Engineer: The target is inorganic pyrophosphatase 1 from Pseudomonas syringae pv. tomato.

Target sequence: MSYSKIPAGKDLPNDIYVAIEIPANHAPIKYEIDKDTDCLFVDRFMATPMFYPANYGFIPNTLADDGDPLDVLVVTPYPVTPGSVIRARPVGILHMTDDGGGDAKVIAVPHDKLSQLYVDVKEYTDLPALLLEQIKHFFENYKDLEKGKWVKIEGWGNADAARAEIMKSVEAFKG

Starting minibinder: YLERVARILRAAQRAIGDPDSRVRQAAIRTLHPVVYRARRLAKENEDDPPLYRALRAATREAVKIIRELVAAQ

This is the structural model for those sequences.
């Protein structure tokens, strides 16, 4: 299996692929796909007893500000098995700063071909308000018991901002 | 290592304003290996906070310059 052979999307930036590392509602185990081996590693057990509020992964063949692929949360009706690649479309972006600098998480839903449950979700604000609060709350607090680590949420961006960050990350990777 | 990276970053930053697209493209090709190596070294040195932070900062600066070079195309 090689994630480098998976395109960033079928029709960028509206139609993306996300390699899932951590399933929605998963116990606080930080799985990471190792970029050199393509194996799913246990990076660490998180100190806070907080479940991930959505599936967490990355867009293959992208280069985000921190030098890693661009991170995505994919909201789905069921948890997605780690290592799966899901076709999705972006609906928003969450900006934050942590102890390592600025960061962003794209918010996406499954492509309409995979699920009709999200066809009316065009912007992150079309998602349930409590889910958005859970996502924000998770990232604000999930490192609280780790010494020297912190997160400050800077705010939400709309789907256009998410699409712009996707394209910037694709272009930075491609060079 | 970090001294060499700093020199590479300064040279690449000067290329942003170069009118020759071949100079800008060469700068981008020089920076990608810097990003990947600095990122890997940061991961390997998470237990040395000053070194980790310096490697993370170098990675982010390299990506920032790549993004500026790409935008200049």
């Amino acid at each position: 299996m090689s994630y480098s052979k998976i395109p960033a999307g079928k029709d960028l930036p509206n139609d993306i692929y996300v390699a899932i590392e951590i399933p929605a509602n998963h116990a606080p185990i930080k799985y990471e796909i190792d970029k050199d081996t393509d194996c799913l590693f246990v990076d660490r057990f998180m100190a806070t007893p907080m479940f991930y509020p959505a599936n967490y992964g990355f867009i293959p063949n992208t280069l985000a500000d921190d030098g890693d692929p661009l991170d995505v949360l994919v909201v789905t009706p069921y948890p997605v098995t780690p290592g799966s690649v899901i076709r999705a479309r972006p609906v928003g972006i969450l900006h934050m700063t942590d102890d390592g600098g600025g960061d962003a998480k794209v918010i996406a839903v499954p492509h309409d071909k995979l699920s009709q449950l999200y066809v009316d979700v065009k912007e992150y604000t079309d998602l349930p308000a409590l889910l958005l609060e859970q996502i924000k709350h998770f990232f604000e607090n999930y490192k609280d018991l780790e010494k020297g680590k912190w997160v400050k949420i800077e705010g939400w961006g709309n789907a256009d901002a998410a699409r712009a960050e996707i394209m910037k990350s694709v272009e930075a990777f491609k060079g | 290592y970090l001294e060499r990276v700093a020199r590479i970053l300064r040279a690449a930053q000067r290329a942003i304003g170069d009118p020759d697209s071949r100079v800008r493209q060469a700068a981008i090709r020089t920076l990608h290996p810097v990003v990947y190596r600095a990122r890997r070294l940061a991961k390997e040195n998470e237990d040395d906070p000053p070194l980790y932070r310096a490697l993370r900062a170098a990675t982010r600066e390299a990506v920032k310059i790549i993004r500026e070079l790409v935008a200049a195309q």

Analyst: All structures and binding effects here are computed estimates, untested by experiment.

Engineer: What comes of changing binder arginine 56 to methionine and arginine 67 to glutamine?

Analyst: Arg56 grazes target Asp66 and Gly100. Arg67 salt-bridges target Asp65 and Glu165, hydrogen-bonds to Leu63 and Ser169, and rests against Lys168. Predicted binding is sharply reduced. No reliable bound arrangement emerges, so contacts cannot explain why.

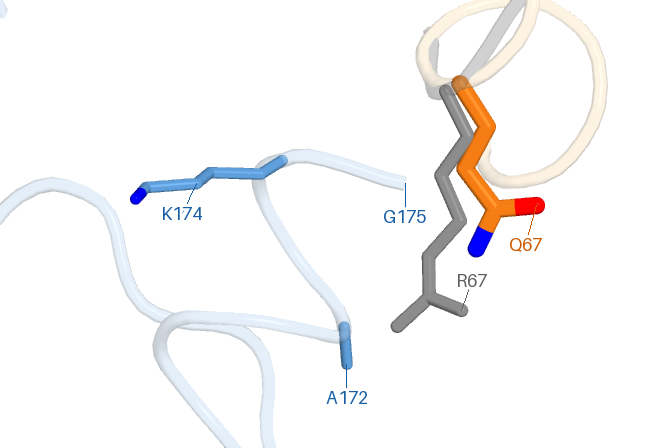
Arginine 67 to glutamine, with the old binder overlaid on the new pose: old side chain gray, new orange, and target Ala172, Lys174 and Gly175 blue. The close-ups each come from a single predicted structure, whose polar contacts are dashed; the text goes by what most predictions agree on, which may be fewer bonds.

Engineer: And isoleucine 28 to histidine with arginine 67 to valine?

Analyst: Ile28 touches target Gly175, and Arg67 holds that same network. This mutant is inferior by the score. His28 bonds to the target backbone at Ala172 and Lys174, but Val67 keeps only Lys168. Losing polar contact with target Asp65 may contribute.

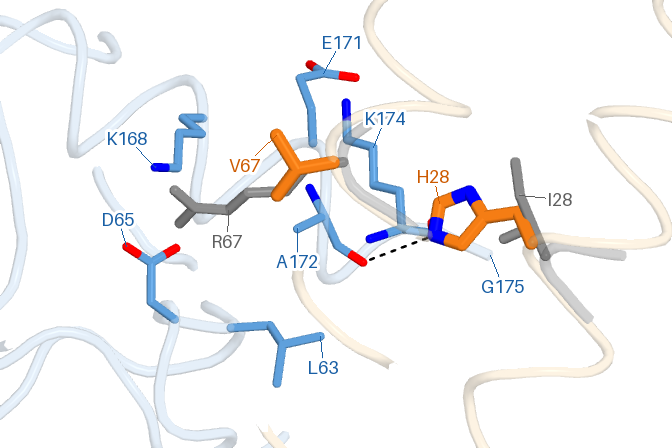
Isoleucine 28 to histidine and arginine 67 to valine, with target Asp65, Lys168 and Gly175.

Engineer: What about arginine 56 to methionine, alanine 58 to proline and arginine 67 to glutamine?

Analyst: The arginines begin as before, and Ala58 has no lasting target contact. The combination is predicted to impair binding. Met56 meets target Asp66, while Gln67 bonds to target Asp65 and touches Lys168. Proline may distort the binder's third helix.

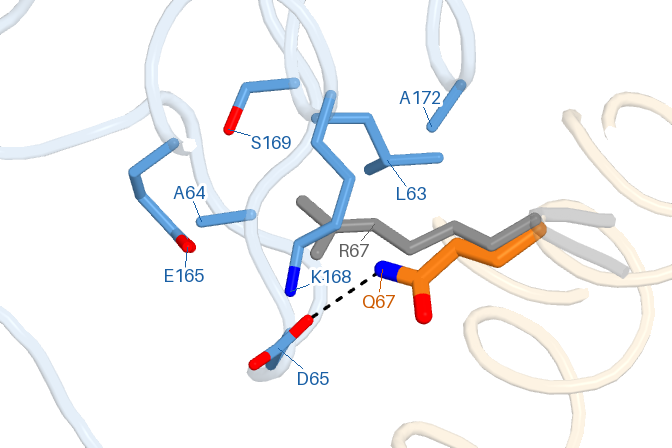
Arginine 67 to glutamine, with target Asp65, Glu165 and Lys168.

Engineer: Suppose arginine 67 to glutamine comes with proline 33 to arginine and alanine 38 to leucine?

Analyst: Unlike Arg67, neither Pro33 nor Ala38 consistently reaches the target. Predicted binding is improved, making this the baseline. Gln67 again contacts target Asp65 and Lys168, binder Tyr36 gains a hydrogen bond to target Asp36, and Arg56 pairs with target Asp66. Arg33 and Leu38 stay off the interface. Removing proline may steady the second helix, but no single swap can take credit.

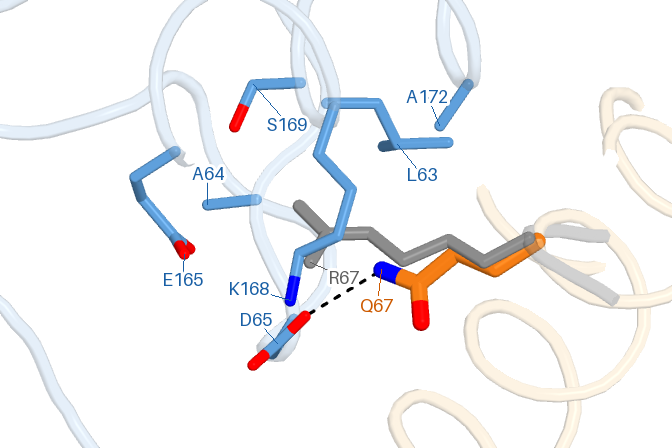
Arginine 67 to glutamine, with target Asp65, Lys168 and Ser169.

Engineer: How does threonine 59 to isoleucine fare?

Analyst: Thr59 brushes target Asp66 and Gly67. The predicted effect is slightly positive, and the swap is kept. Ile59 makes similarly faint contact, while binder Tyr36 settles against target Asp36. A larger, nonpolar side chain may fit better, though the contacts say little.

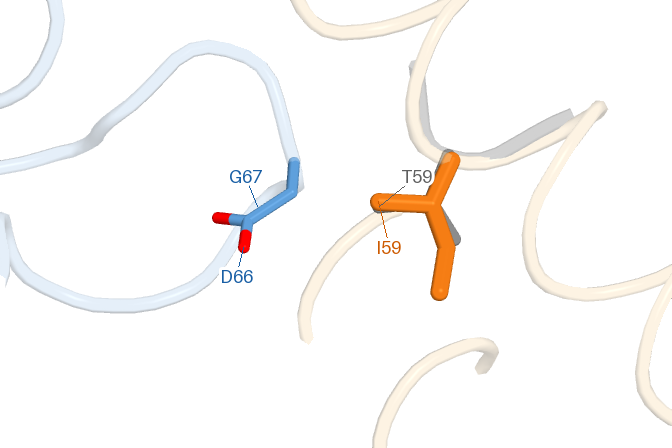
Threonine 59 to isoleucine, beside target Asp66 and Gly67.

Engineer: What of isoleucine 28 to tyrosine, arginine 39 to asparagine and glutamate 46 to lysine?

Analyst: Ile28 touches target Gly175. Arg39 bonds to target Gly67 and salt-bridges Asp68, though near Lys35. Glu46 sits by the like-charged target Asp43. These swaps are predicted to diminish binding greatly. Tyr28 bonds along the target's terminal backbone and Lys46 pairs with Asp43, but Asn39 keeps only the Gly67 bond. Losing the Asp68 bridge may outweigh those gains.

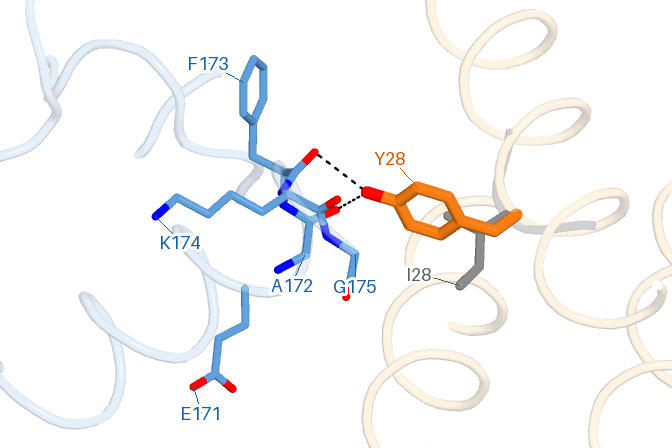
Isoleucine 28 to tyrosine, with target Glu171 through Gly175.

Engineer: And glutamine 13 to arginine with arginine 56 to methionine?

Analyst: Gln13 lacks a regular target partner. In this baseline, Arg56 bonds to target Asp66's backbone and salt-bridges Asp68. The mutant is superior by the score and becomes the baseline. Met56 lies against target Asp66 and Gly100. Binder Arg39 and Ile59 also engage Asp66, and binder Val35 meets target Gly67. That loop may seat more snugly, although Arg13 could contribute without contact. Met56 appears in earlier losing mutants, so context may matter.

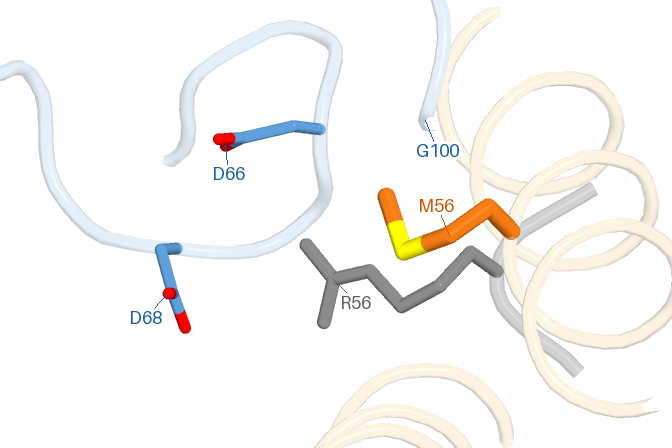
Arginine 56 to methionine, with target Asp66, Asp68 and Gly100.

Engineer: What does alanine 58 to serine do?

Analyst: Ala58 makes no persistent target contact. Predicted binding is essentially unchanged, so alanine stays. Serine finds no partner either, which probably explains the tie.

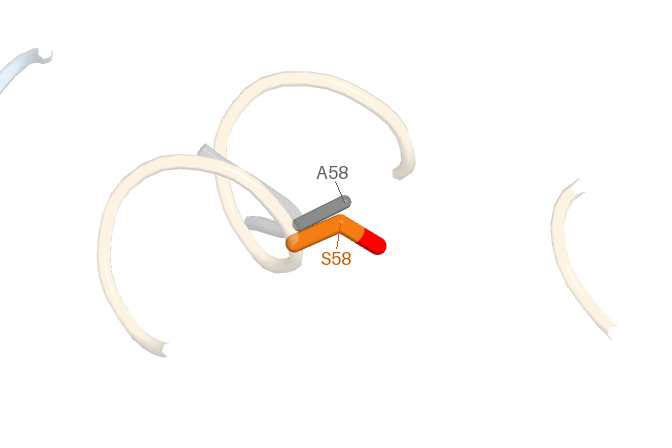
Alanine 58 to serine, with no target residue near enough to draw.

Engineer: How about tyrosine 52 to lysine, methionine 56 to arginine and valine 63 to leucine?

Analyst: Tyr52 skims target Asp99 and Gly100, Met56 contacts target Asp66 and Gly100, and Val63 rests on target Leu63 and Asp65. The predicted effect is strongly negative. The binder has no dependable placement. Leucine might crowd the loop, but the swaps cannot be separated.

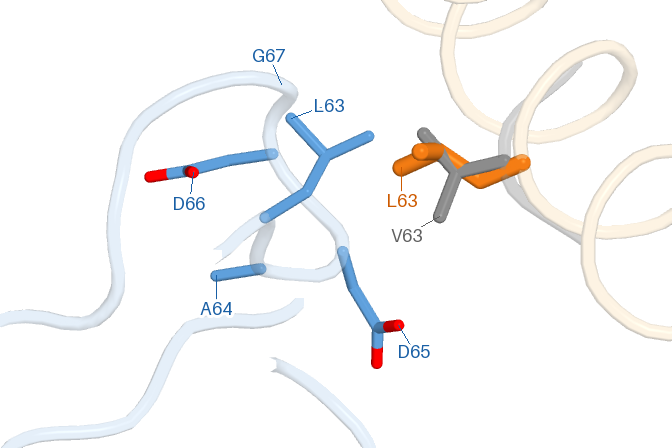
Valine 63 to leucine, with target Leu63 through Gly67.

Engineer: And arginine 39 to tyrosine alone?

Analyst: Arg39 bonds to target Asp66's backbone, lies along Gly67 and salt-bridges Asp68. This is predicted to impair binding severely. No convincing complex forms. Together with the asparagine mutant, that suggests this acidic loop favors a long, positive side chain here.

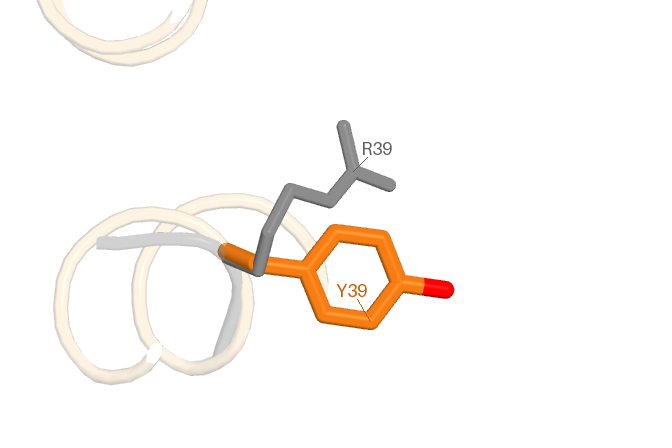
Arginine 39 to tyrosine, with the old binder overlaid on the new pose and no target residue close enough to draw.

Engineer: What happens with arginine 60 to tyrosine and valine 70 to histidine?

Analyst: Arg60 lies against target Asp66 and Gly101 and bonds to the backbone at Gly100 and Gly102. Val70 touches target Glu171 and Gly175. The mutant is far inferior by the score. The binder shifts, with Tyr60 meeting target Thr97, Gly100 and Gly101, and His70 meeting target Lys168. Losing the backbone bonds may loosen an anchor, though either swap could be responsible.

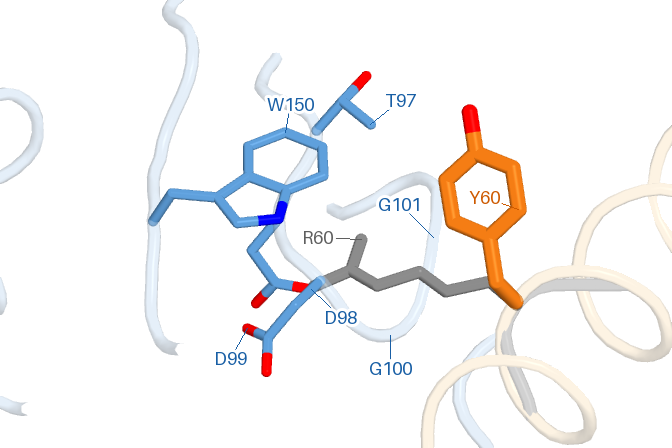
Arginine 60 to tyrosine, with the old binder overlaid on the new pose near target Thr97, Gly100 and Gly101.

Engineer: What about returning glutamine 67 to arginine?

Analyst: Gln67 bonds to target Asp65 and touches Lys168. Predicted binding is probably reduced, so glutamine stays. Arg67 regains salt bridges to target Asp65 and Glu165 and a bond to Ser169, so its contacts don't explain the result.

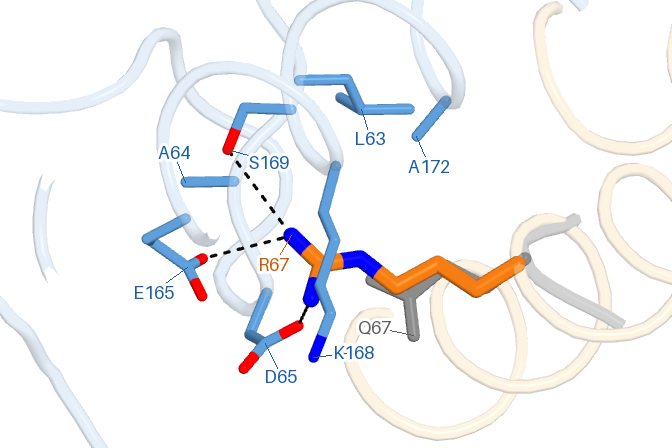
Glutamine 67 to arginine, with target Asp65, Glu165 and Ser169.

Engineer: And returning isoleucine 59 to threonine?

Analyst: Ile59 now sits against target Asp66. The reversal is predicted to diminish binding. Thr59 only grazes target Asp66 and Gly67, supporting the idea that isoleucine fills this space better.

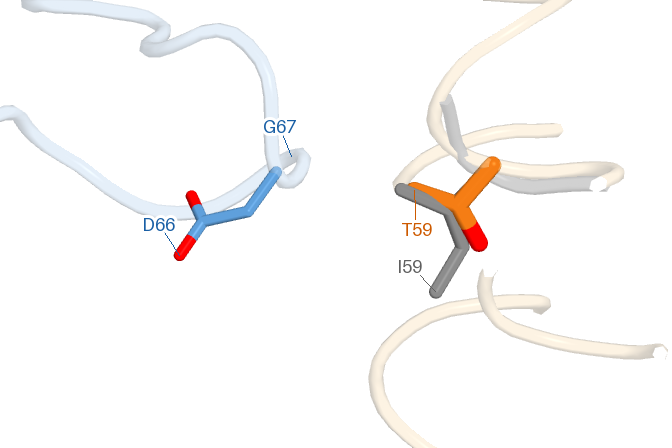
Isoleucine 59 to threonine, beside target Asp66 and Gly67.

Engineer: How does arginine 60 to asparagine fare?

Analyst: Arg60 spans target Asp66 and Gly100 through Gly102. The predicted effect is negative. Asn60 bonds to target Asp65's backbone instead, and binder Arg39 loses its Asp66 bond. Like tyrosine, asparagine seems to lack arginine's combination of reach and hydrogen-bond donors.

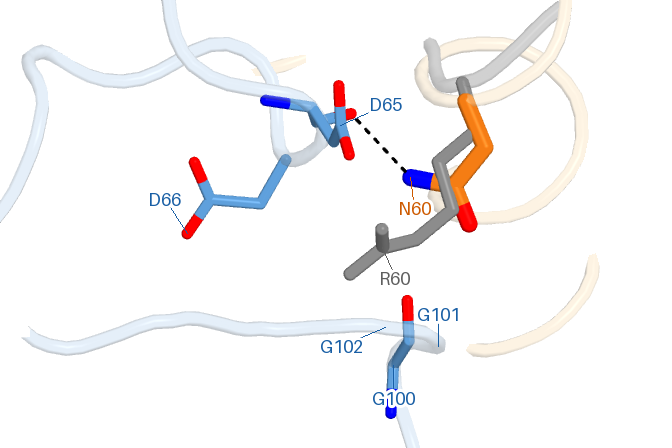
Arginine 60 to asparagine, with target Asp65, Asp66 and Gly100 through Gly102.

Engineer: Which design is best overall?

Analyst: The baseline carrying Arg13, Arg33, Leu38, Met56, Ile59 and Gln67 is far superior to the start by the score, with a confidently predicted interface.

Final sequence: YLERVARILRAARRAIGDPDSRVRQAAIRTLHRVVYRLRRLAKENEDDPPLYRALMAAIREAVKIIQELVAAQ

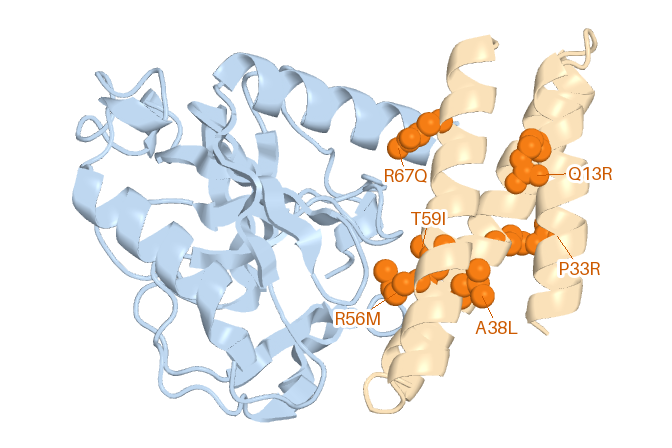
The final complex, with the target pale blue, the binder pale orange and side chains changed from the start as orange spheres.

Engineer: What does this target want from a binder?

Analyst: The predictions favor arginine at binder position 39 for target Asp68, and at 60 for the backbone of the target's glycine loop. Around the target's acidic loop, they favor nonpolar binder residues: Ile59 and, less certainly, Met56 and Val63. At 67, neutral, polar glutamine probably beats arginine.

Binder Tyr36 and Arg40 engage target Asp36, and binder Lys43 pairs with target Glu32 and Asp43. Binder Ile28, His32, Ile66 and Val70 hold the target's C-terminal end. None of these is varied alone.

The predictions disfavor replacing Arg39 or Arg60, shrinking Ile59 to threonine and, tentatively, placing proline within a helix. Extra hydrogen bonds or salt bridges alone do not ensure better predicted binding.